# Designing a minibinder against a Mycobacteriales thioesterase

The target was a thioesterase from Mycobacteriales, possibly one domain of a larger protein. The site ran along a helix, with neighboring strands and the N-terminal tail at its sides.

Target sequence: MTVVPVVRSAEPGRVVMSSPKWPGVHNHIGTFHAIAMCNIAEAAMGVLMEVTVQPSHQWIPKGMAVDYLAKAPSSLTATATIEPIDFGTISDGTDVVVTVSITDKNGNEVVNARITTWVRPKN

Starting binder sequence: SEFDEGMREFIRLALTLTAKKEGNPDEEKIEKAFEEVVKEFEKEGFFSPAELFFYARQYFLLNN

The 64-residue binder met the site with helix 1, helix 3 and the loop preceding helix 3. Every structure, and every gain, loss or tie reported here, was computed rather than measured. Residues belong to the binder unless assigned to the target.

## The contact faces of helices 1 and 3

With K21R+E22P, the binder was predicted to bind worse than the starting design. In helix 1, K21 had lain against target E50 and V53 and hydrogen-bonded to the backbone of target H57, while E22 formed a salt bridge with target K122. Neither replacement held a steady contact, and proline may also have disturbed the helix.

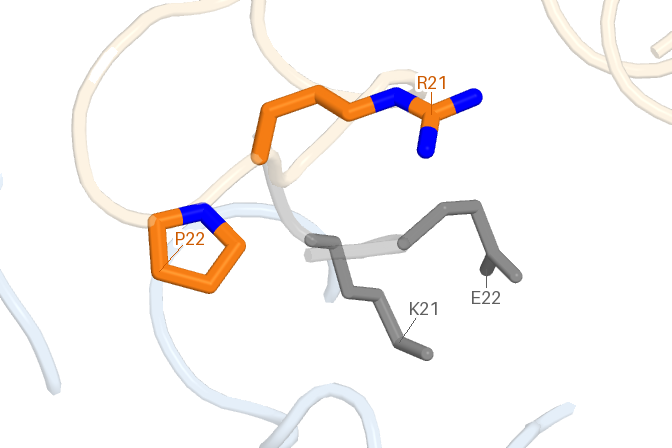
K21R+E22P, with the old binder laid onto the new pose and no target residue near enough to draw; close-ups show old side chains in gray, new ones in orange and target residues in blue. Throughout, dashed lines are the polar contacts of just the one model drawn; the discussion ignores those that don't recur across predictions.

In the D4V+M7K+P49V candidate, the modelled association was about as strong as in the working design, which was retained. The helix 1 replacements gave up contact with the target's tail. At the start of helix 3, valine kept proline's contact with target P5 and traded target V3 and W22 for A43, suggesting that another compact nonpolar residue could fit.

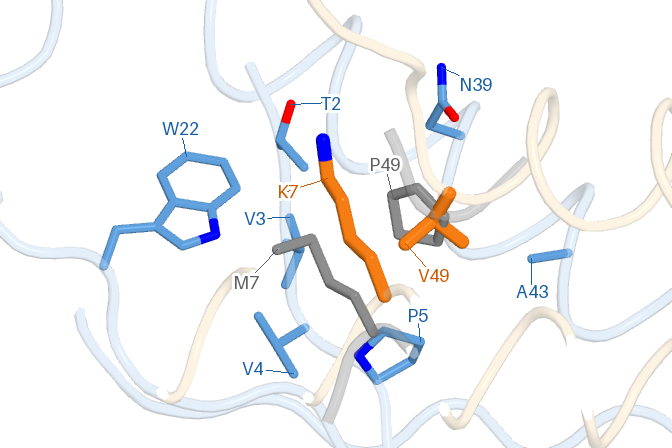
P49V and M7K, with target T2, V3, V4, P5, W22 and A43.

The affinity of F10W+F53L+F54L was estimated to be far lower than the working design's, and no reliable pose emerged. F10 had rested on target P5, M17 and V47. In helix 3, F53 had covered target G46, V47 and E50, and F54 target E42, M45, G46 and W59. Glycine leaves room for a flat ring, which leucine may have filled poorly.

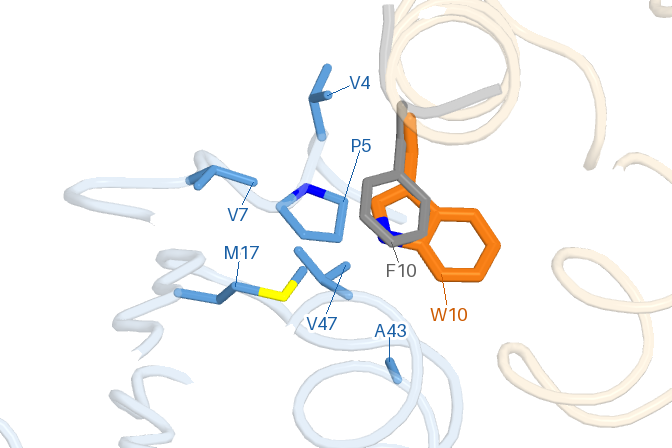
F10W, with target P5, V7, M17 and V47.

E22Q+F46W+A50R left the binder with much worse predicted binding and no dependable placement. It removed the charge paired with target K122, enlarged a loop residue touching target M1, and put arginine where a small alanine had met target N39. Crowding there was one plausible cause.

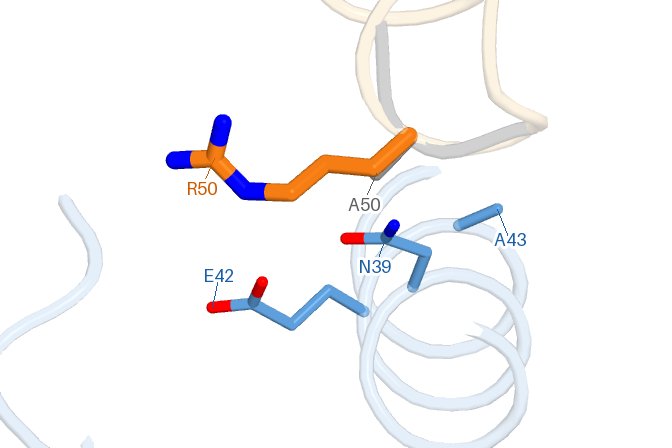
A50R, with target N39, E42 and A43.

For S48D+P49E+F53I, the computed interaction was far weaker than in the working design, and the pose was uncertain. S48, in the loop, had hydrogen-bonded to target N39, and P49 had nestled among target V3, P5 and W22. Two acids probably suited this partly nonpolar corner badly, though the F53 ring was lost too.

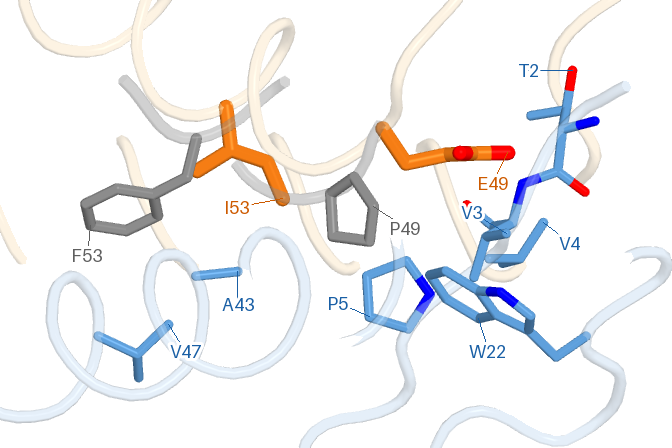
P49E and F53I laid onto the earlier design's pose, with target V3, P5, W22, A43 and V47.

## The periphery and the end of helix 1

The affinity of I11V+E27P was estimated to be higher, and it became the working design. Neither position, in helices 1 and 2 respectively, touched the target steadily before or after. M7 lost target T2 and L17 lost target V47, so the contacts did not explain the gain.

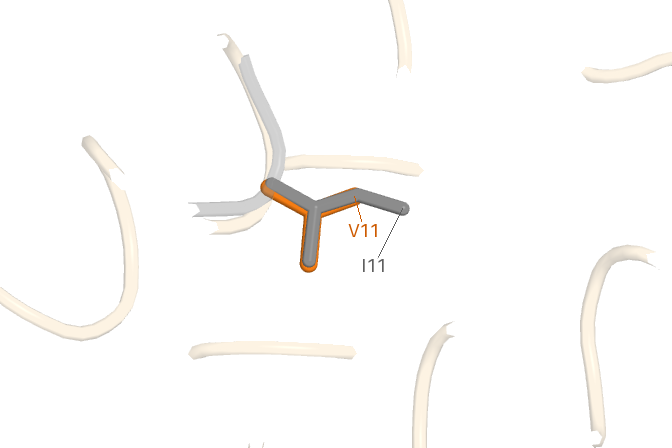
I11V, with no target residue near enough to draw.

With G6N+K21R+F46L, the binder was expected to bind worse. N6 settled against target V4, and position 46 remained without a steady partner. R21 added a salt bridge with target E50 and hydrogen bonds to the backbone of target V53 and Q54, although it stayed near the like charge of target K122. The richer contacts did not account for the decline.

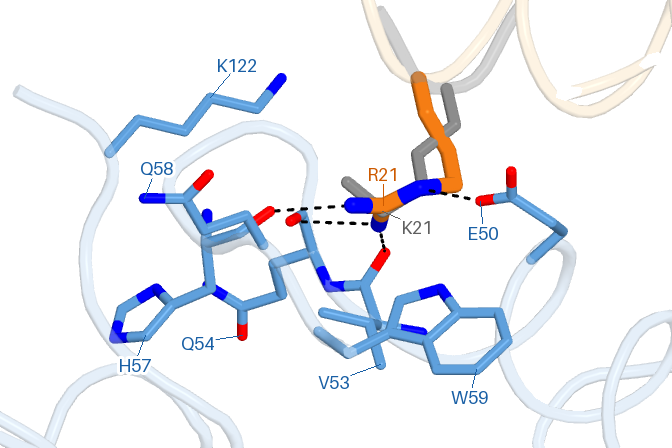
K21R, with target E50, V53, Q54, H57 and K122.

In V11I+P27E+E44K, the modelled association was weaker than in the working design. This candidate reversed both accepted replacements and flipped a charge in helix 2, all without steady target contact. The pose shifted, and K21 exchanged its hydrogen bond to target H57 for one to target V53 and a salt bridge with target E50. Any effect was presumably indirect.

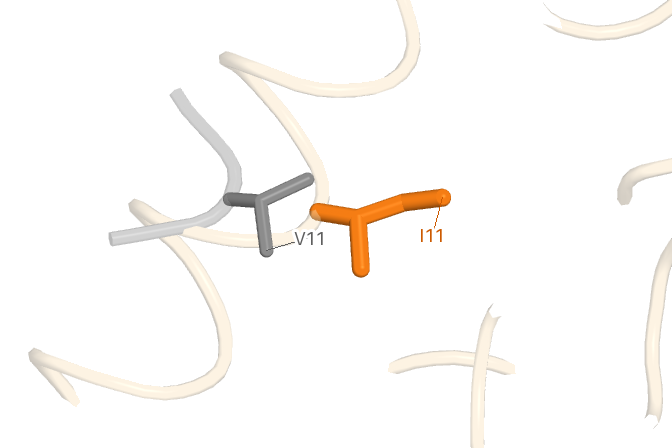
V11I, with no target residue near enough to draw.

## The center of the interface

The affinity of L17N+S48A+F54L was estimated to be far below the working design's, with no convincing pose. Asparagine made the helix 1 contact with target V51 polar, alanine removed the hydroxyl that had bonded to target N39, and leucine took away the ring beside target W59. Any of these could have mattered.

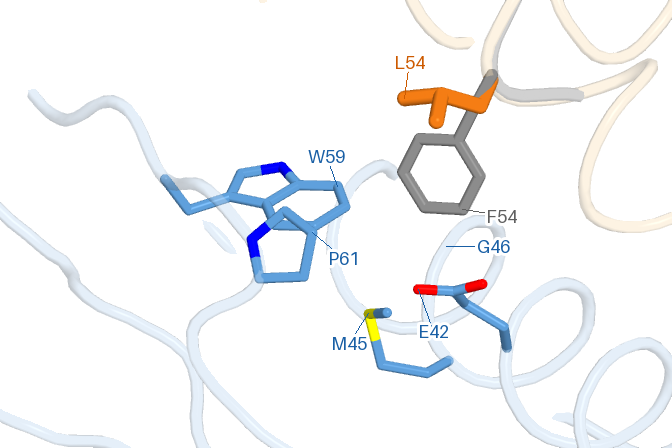
F54L laid onto the earlier design's pose, with target E42, M45, G46, W59 and P61.

F10L+F46L+F54K gave much worse predicted binding. In a shifted pose, L10 reached only target A43, whereas F10 had spanned target P5, V7, M17 and V47. K54 kept none of the ring's contacts, despite the acidic target E42 nearby, and position 46 again had no steady partner. The lost aromatic packing seemed the likeliest cause.

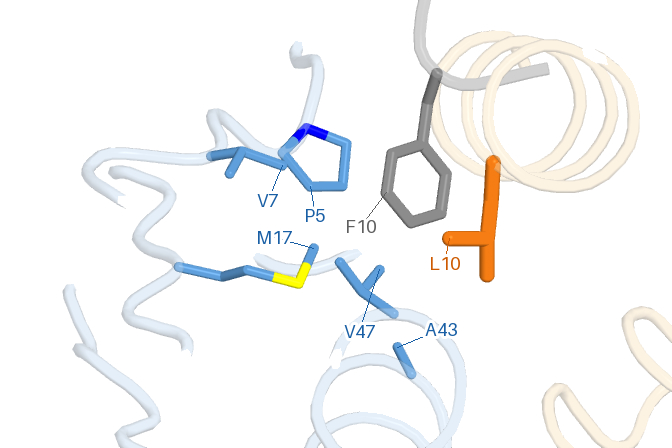
F10L, with target P5, V7, M17, A43 and V47.

In E22K+F53W+R57Y, the computed interaction was far weaker, and the binder could not be placed reliably. R57, in helix 3, had formed a salt bridge with target E50 and a hydrogen bond to the backbone of target W59. Tyrosine lacked its charge, K22 risked repelling target K122, and tryptophan may have been too broad for the space over target G46.

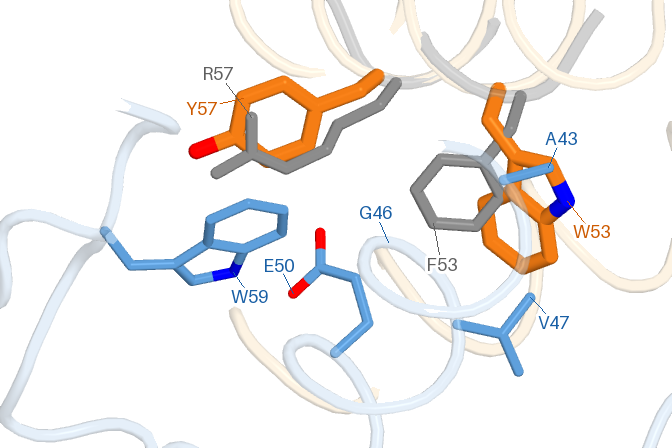
F53W and R57Y laid onto the earlier design's pose, with target G46, V47, E50 and W59.

The affinity of L13M+A50G+F53Y was estimated to be much lower, again without a trustworthy pose. L13 had leaned on target V7, while A50 only grazed target N39, E42 and A43. Glycine could have loosened helix 3, and tyrosine's hydroxyl may have fitted poorly against the target helix.

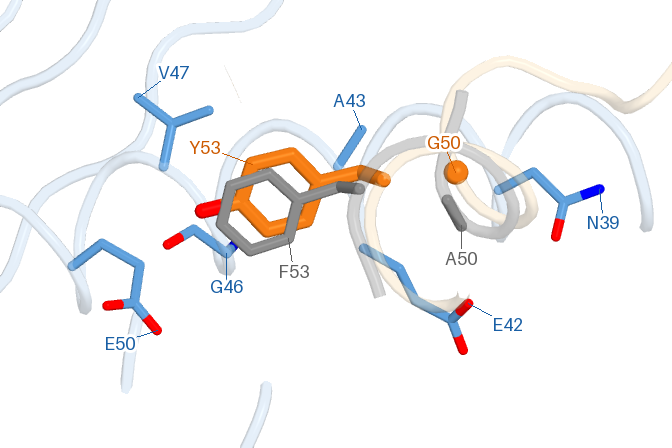
F53Y and A50G, with target N39, E42, A43, G46, V47 and E50.

## The loop, helix 3 and their neighbors

With D4S+E44K+S48T, the binder was predicted to bind better, and all three replacements were carried forward. Threonine preserved the hydrogen bond to target N39 and also packed against it, while A50 gained contact with target E42. Positions 4 and 44 had no steady partners. The added methyl group was a plausible contributor, though E44K's earlier appearance in a weaker candidate showed how hard credit was to assign.

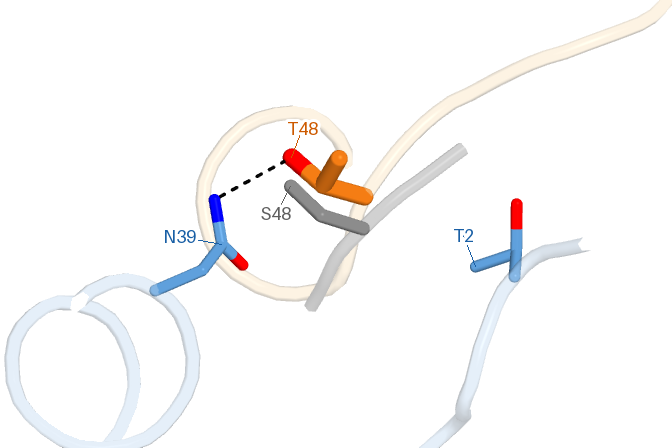
S48T, with target T2 and N39.

In L17Y+F46G+T48L, the modelled association was weaker than in the working design. L48 still touched target N39 but lost the hydrogen bond, consistent with a preference for a small hydroxyl side chain. Y17 kept target V51 and exchanged target E50 for V47. G46 gave up the contact that F46 had by then regained with target M1, and F10 lost target V7 and V47.

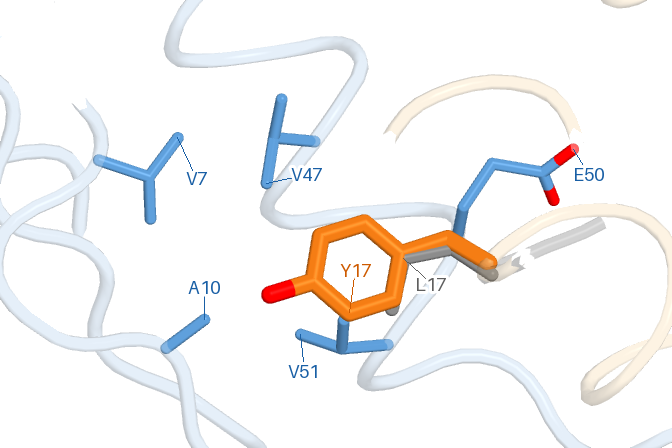
L17Y, with target V7, V47, E50 and V51.

The affinity of A14T+F54W+Y55F was estimated to be higher, making it the working design. W54 retained the packing on target W59 and P61, lost that on target G46, and hydrogen-bonded to target E42. An indole offers both an aromatic face and an NH donor, which may have suited this mixed surface. Positions 14 and 55 made no steady contact, but indirect contributions remained possible.

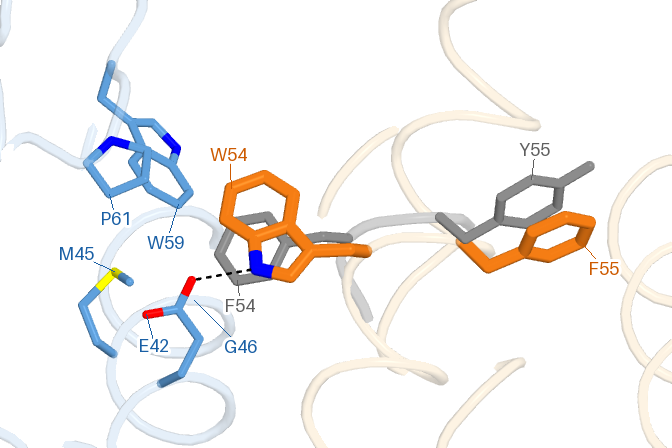
F54W and Y55F, with target E42, G46, W59 and P61.

K21M+P49F left the binder with far worse predicted binding. M21 touched only target E50, losing target V53 and the hydrogen bond to target H57. F49 kept target V3 and P5 and added target V4 and a backbone hydrogen bond to target N39, but F3 and F47 lost their hold on the target's tail. The bulky ring may have displaced them.

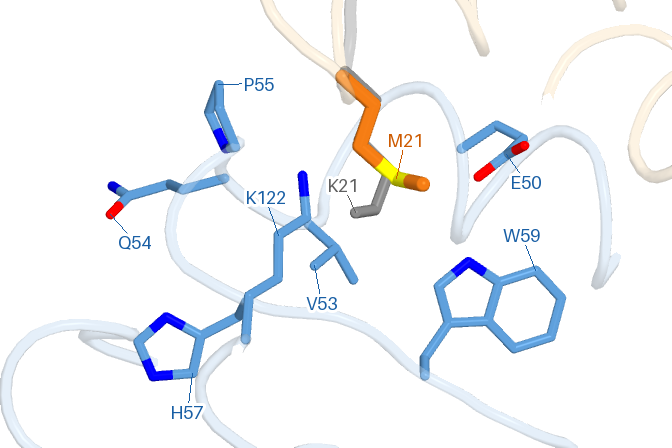
K21M, with target E50, V53, H57 and K122.

## The assembled interface

The best design combined D4S+I11V+A14T+E27P+E44K+S48T+F54W+Y55F. It had a confidently modelled interface and was predicted to bind far better than the starting design.

Final binder sequence: SEFSEGMREFVRLTLTLTAKKEGNPDPEKIEKAFEEVVKEFEKKGFFTPAELFWFARQYFLLNN

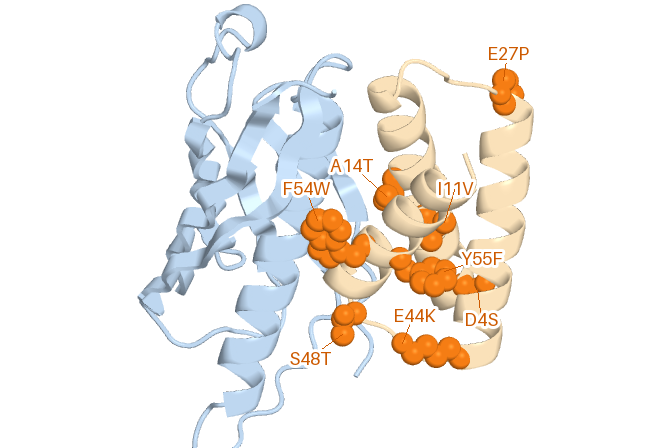
The final complex, with the target in pale blue, the binder in pale orange and side chains differing from the start as orange spheres.

Because replacements always came in groups, the preferences at individual positions remained inferences. The predictions favored an aromatic core: F10 on target P5, V7 and V47, F53 over target G46, and W54 between target E42 and W59. Around it, they favored leucines at 13 and 17 against target V7 and V51, a small hydroxyl at 48 for target N39, a compact nonpolar residue at 49 and alanine at 50. At the polar edge they favored K21 reaching the backbone of target H57, E22 paired with target K122, and R57 paired with target E50.

The predictions argued against replacing F10 or F53, even with other aromatics, against leucine or lysine at 54, and against charge or bulk at 48 to 50. They also cautioned against judging by contacts alone, since one candidate gained polar bonds yet fell behind, while another improved through positions with no steady target contact.